Mutating a minibinder against a TadE/TadG family pilus assembly protein

The site on this TadE/TadG family type IV pilus assembly protein from Micrococcaceae posed a problem of covering grease. Its N-terminal helix presented aromatic and aliphatic side chains, flanked by a hydrophobic loop and a strand. A binder had to fit those shapes while accommodating the polar groups among them.

Target sequence: MVLGIFEFGRAFNIQISLSEAAREAARYAAIHQSDSTYSVGDAQAAGVAAAPTVDLAPGDITITSSGTSPCNVEVNISYSTPWMTGFPGLVPGMPAELDISGTGVMRCGG

Starting 93-residue binder: SLKAAMKAFAKWFKENPEEAKESMLSVYKENGISEDDAEEKISQFEDAMAELNEYFENTDDDDDEADFLEYMQNAPSMQNLMYTMQYIYLLSQ

All structures and binding changes were computed, and none was checked by measurement. Each trial was compared with the baseline, the best design up to that point.

Trial 1 introduced A8I and W12A in binder helix 1 and gave a better predicted binder. I8 met target loop residues G93 and M94, as alanine had, but with more hydrophobic surface. Removing the tryptophan gave up target M1 and F87 while keeping V91. Bulk may have suited position 8 better than position 12, although the effects were not separated. Both mutations entered the baseline.

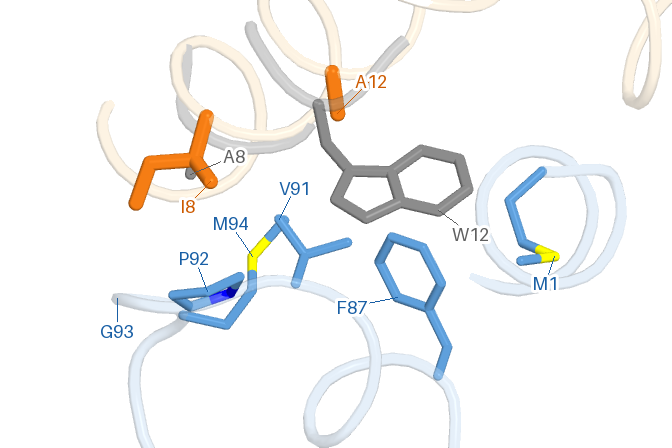
A8I and W12A near target M1, F87, V91, G93 and M94, with old side chains gray, new ones orange and target residues blue. In every panel, a dashed line is a polar contact in that particular model; the text counts only contacts that most of the models share.

In trial 2, S23E in helix 2 and M78Q in helix 5 were predicted to stabilize the complex. The serine had only rested against target V2. Glutamate kept that contact and hydrogen bonded to the backbone of target M1 and V2, plausibly because its longer side chain reached NH groups at the chain's start. Binder position 78 had no lasting target contact either way, making E23 the likelier, though unproven, contributor. Both were carried forward.

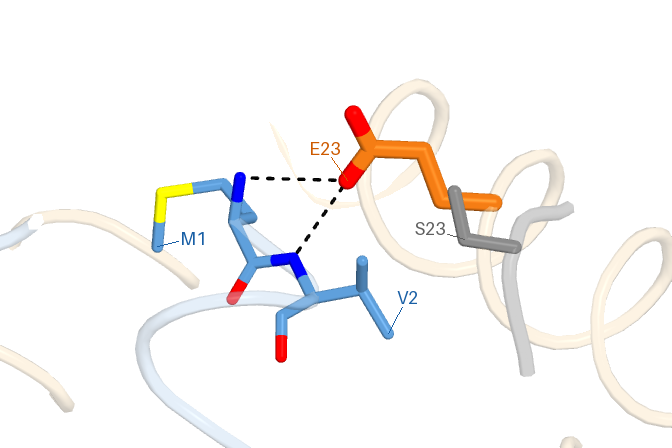
S23E beside target M1 and V2.

Trial 3, F9V with Y89T, gave a much poorer predicted binder. Binder F9 in helix 1 had nestled among target M1, G4, I5, F8 and F87, while Y89 in helix 5 had covered target F6, G9 and R10. The variant could not be placed reliably on the target. Short, branched side chains probably could not replace these broad rings, and the baseline stood.

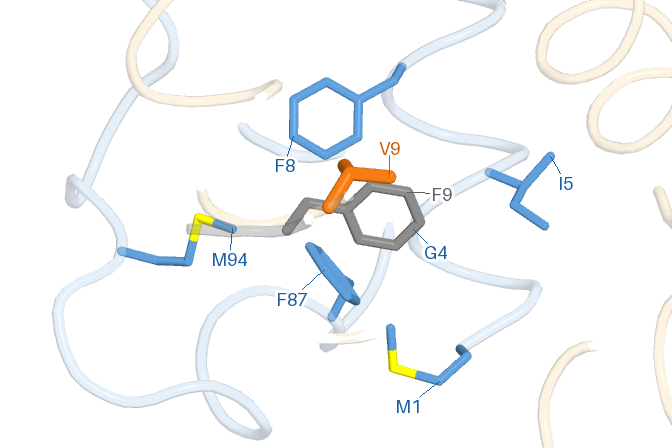
F9V overlaid on the baseline pose, among target M1, G4, I5, F8 and F87.

Trial 4 paired M6F with F9L and was predicted to destabilize the complex greatly. Again, no dependable binding arrangement emerged. Binder M6 had lain against target F8 and F12, where a rigid ring might have crowded, and leucine lacked the flat face of binder F9. Either change could have been responsible, and neither was kept.

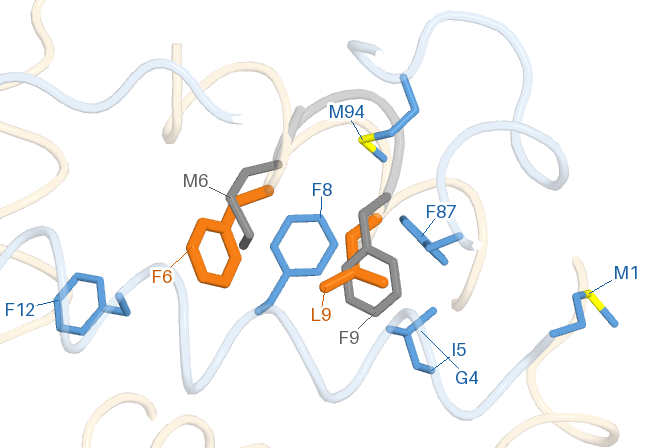
M6F and F9L with target M1, I5, F8, F12 and F87.

With L69E and Q86F, trial 5 yielded a poorer predicted binder. E69 in helix 4 kept leucine's contact with target Q15 and added hydrogen bonds to target Q15 and S19. F86 in helix 5 still touched target G9 and N13, but could not make glutamine's hydrogen bond to N13. Binder Y89 also lost target G9, while binder F68 gained target F12. The new polar bonds may not have repaid these losses, and the pair was dropped.

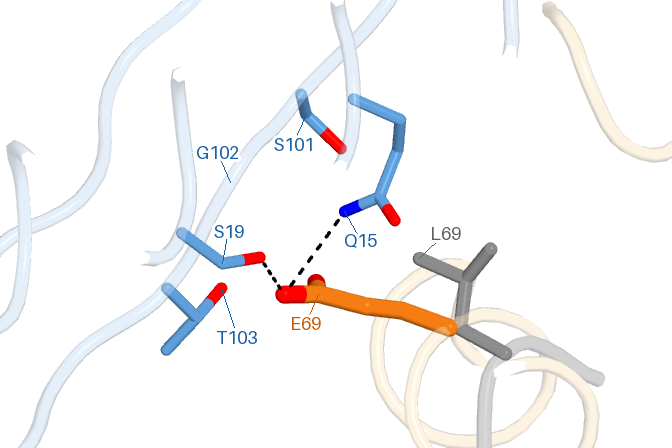
L69E near target Q15 and S19.

The mutations of trial 6, L2F and I88Y, were predicted to destabilize the complex. At the start of binder helix 1, F2 retained target F8, F12 and the backbone hydrogen bond to D99, and added A11. Y88 in helix 5 reached target V2 as well as I5. Elsewhere, binder F13 and E65 gained contacts, while I8 lost target G93. These mostly added contacts did not explain the result, and the baseline stayed.

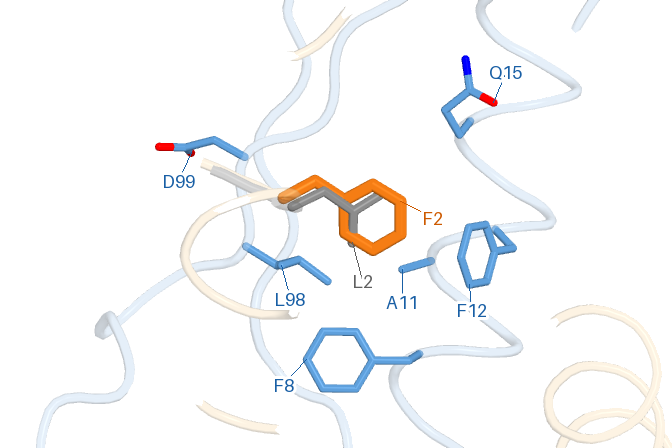
L2F beside target F8, A11, F12 and D99.

Trial 7 tested S92A alone, producing a poorer predicted binder. Both residues sat against target F6 at the end of binder helix 5, so the contacts offered no explanation. The hydroxyl may have helped the local structure or its hydration, and serine was retained.

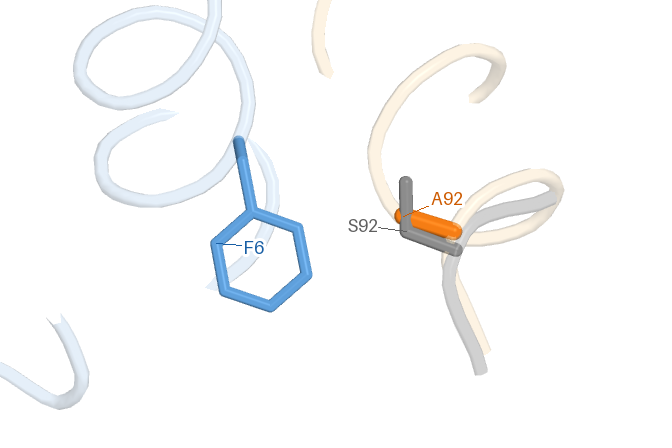
S92A next to target F6.

Trial 8 combined I8V and A20V, which were predicted to destabilize the complex substantially. V8 still met target G93 and M94, and V20 in helix 2 added target I5 to alanine's contact with M1. Farther away, binder Q86 lost its hydrogen bond to target N13. A branched residue at position 20 may have wedged the surfaces apart, or the shorter V8 may have covered the loop less well. Both were discarded.

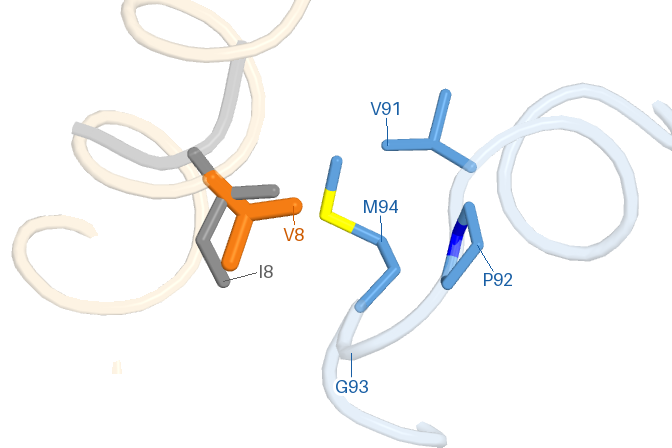
I8V against target V91, P92, G93 and M94.

A5L and F45I, in trial 9, made a far poorer predicted binder. Binder A5 in helix 1 had fitted against target F8, W83 and P95, and F45 in helix 3 had touched target I5. The variant's position on the target was uncertain. Leucine may have overfilled a space suited to a methyl group, though losing the ring at 45 could also have mattered. The baseline was unchanged.

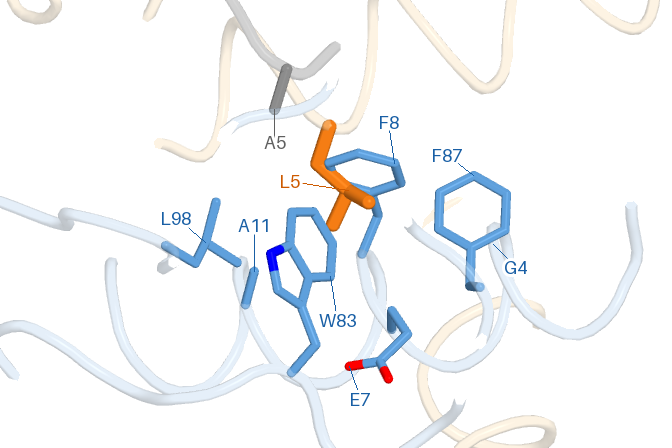
A5L overlaid on the baseline pose, near target F8, W83 and F87.

In trial 10, Q73M in helix 4 was predicted to destabilize the complex. Glutamine had just grazed target Q15, and methionine only brushed Q15 and I16. This edge position probably offered too little burial to reward a hydrophobic side chain, so glutamine stayed.

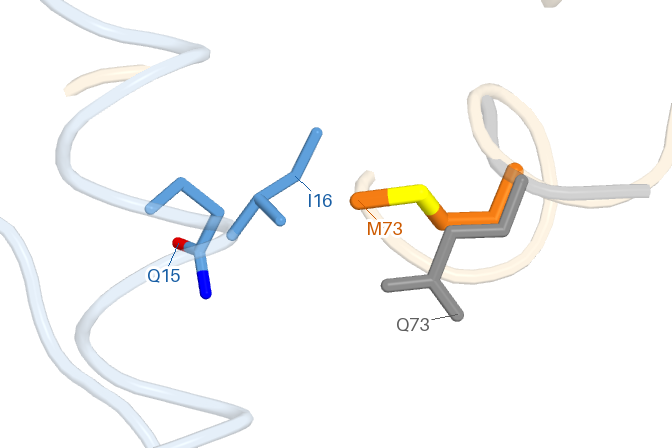
Q73M near target Q15 and I16.

Trial 11 brought in F9M and Y89D, giving a much poorer predicted binder. M9 held only target I5 and F8, and D89 only target F6. The binder shifted, making new contacts with target F6 and F12, but its L2 lost the backbone bond to target D99, A5 left target P95, and M6 left target F12. As in trial 3, the two rings appeared to matter for seating the binder, and both were retained.

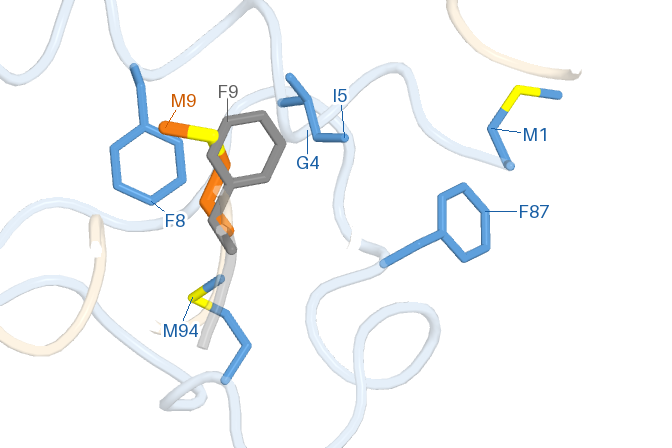
F9M among target M1, G4, I5, F8 and F87.

Trial 12, the single mutation L90A in helix 5, was predicted to stabilize the complex. Neither residue made a persistent target contact. Binder I8 lost target G93, and Q86 lost its packing against target N13 while keeping the hydrogen bond. These changes did not account for the gain, which may have come from within the binder. A90 joined the baseline.

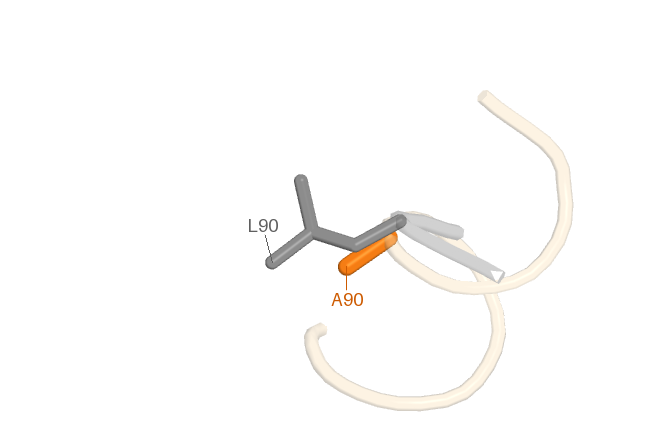
L90A, with no target residue near enough to be drawn.

Trial 13 applied A12F and E23A and returned a poorer predicted binder. The new ring added target F87 to contacts with M1 and V91. Binder A23 touched target M1 and V2 but could not hydrogen bond to their backbone. Binder E19 gained target M1, while M6 lost target F12. The result agreed with trials 1 and 2 in favoring a small residue at 12 and glutamate at 23, without separating them. Neither mutation was kept.

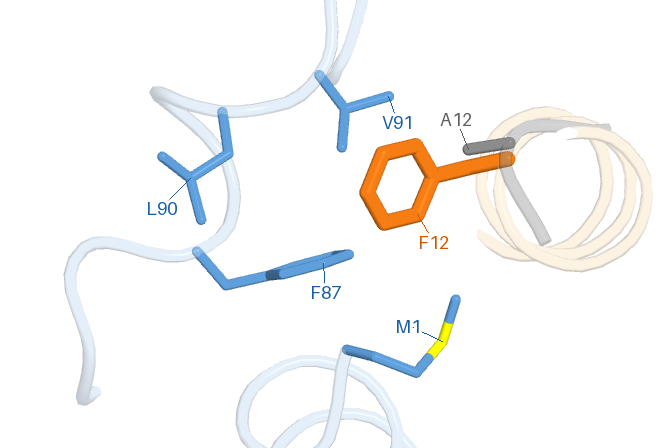
A12F beside target M1, F87 and V91.

Trial 14, E65D with L69I in helix 4, left predicted binding essentially unchanged. Glutamate had skimmed target S101, and aspartate skimmed D99 and S101. Isoleucine met target Q15 as leucine had. These conservative swaps at the rim seemed tolerated but were not adopted.

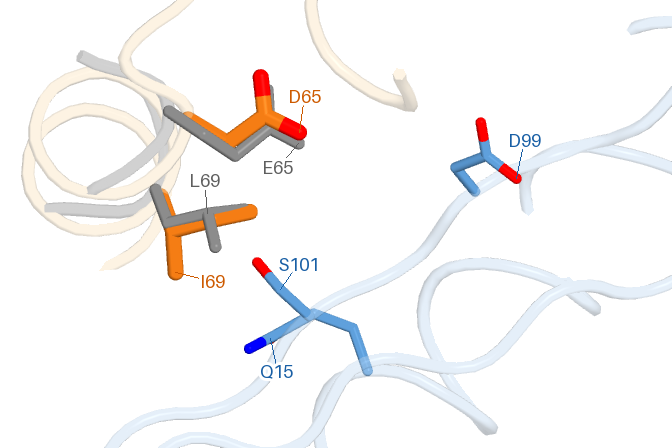
E65D and L69I near target Q15, D99 and S101.

In trial 15, K11E and L69I gave a predicted binder about level with the baseline. Position 11 in helix 1 made no sustained target contact with either charge, which probably explained its tolerance. I69 again met target Q15, although binder L2 lost that contact. The baseline was retained.

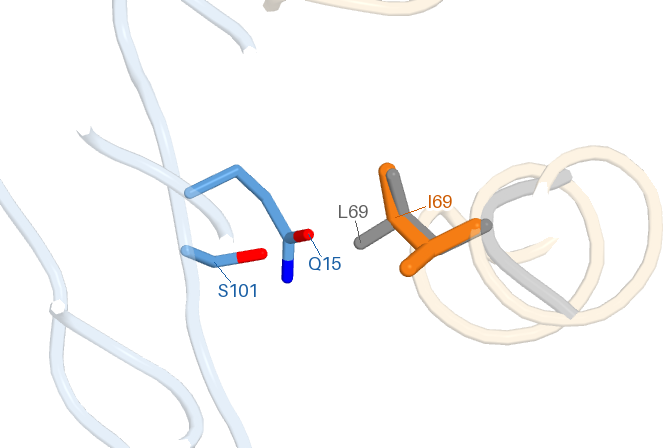
L69I near target Q15 and S101.

Trial 16 joined F9R with E65D and was predicted to destabilize the complex severely. R9 touched target G4, I5, F8 and V91 but gave up M1 and F87, and binder D65 had no stable target contact. The binder moved much as in trial 11, gaining contacts with target F6 and losing the backbone bond to target D99. Since E65D had seemed harmless in trial 14, arginine's charge and shape in a hydrophobic pocket were the likelier cause. The pair was set aside.

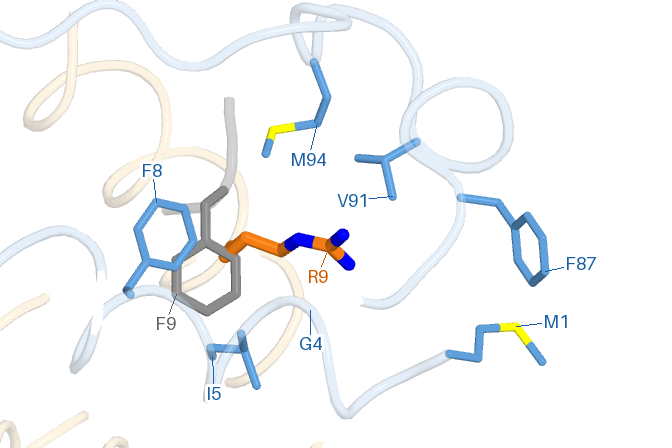
F9R among target M1, G4, I5, F8, F87 and V91.

The best design came from trial 12 and carried A8I, W12A, S23E, M78Q and L90A. It was a far better predicted binder than the start, with a confidently modelled interface.

Final sequence: SLKAAMKIFAKAFKENPEEAKEEMLSVYKENGISEDDAEEKISQFEDAMAELNEYFENTDDDDDEADFLEYMQNAPSQQNLMYTMQYIYALSQ

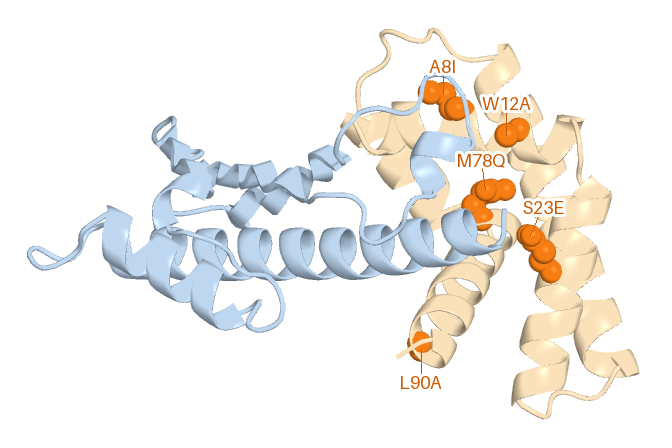
The final complex, with the target pale blue, the binder pale orange and side chains differing from the start as orange spheres.

The predictions favored a binder that enclosed the target's N-terminal helix with closely fitted hydrophobic side chains. Binder F9 appeared central, since every variant replacing it fared far worse, though each carried a second mutation. Around it, the favored set was small A5, A12 and A20, aliphatic L2 and I8, flexible M6 and aromatic F45. On helix 5, Y89 covered target F6, G9 and R10, and M85 lay against target I5, F8 and F12, with M72 and M82 also meeting F12. These methionines were not tested.

The favored polar links ran from binder E23 to the backbone of target M1 and V2, from Q86 to target N13, and from the L2 backbone to target D99. Single mutations supported keeping Q73 and S92 and choosing A90. The predictions argued against trading the rings at 9 and 89 for smaller or charged residues, enlarging the snug alanines, or sacrificing these hydrogen bonds for extra hydrophobic contact.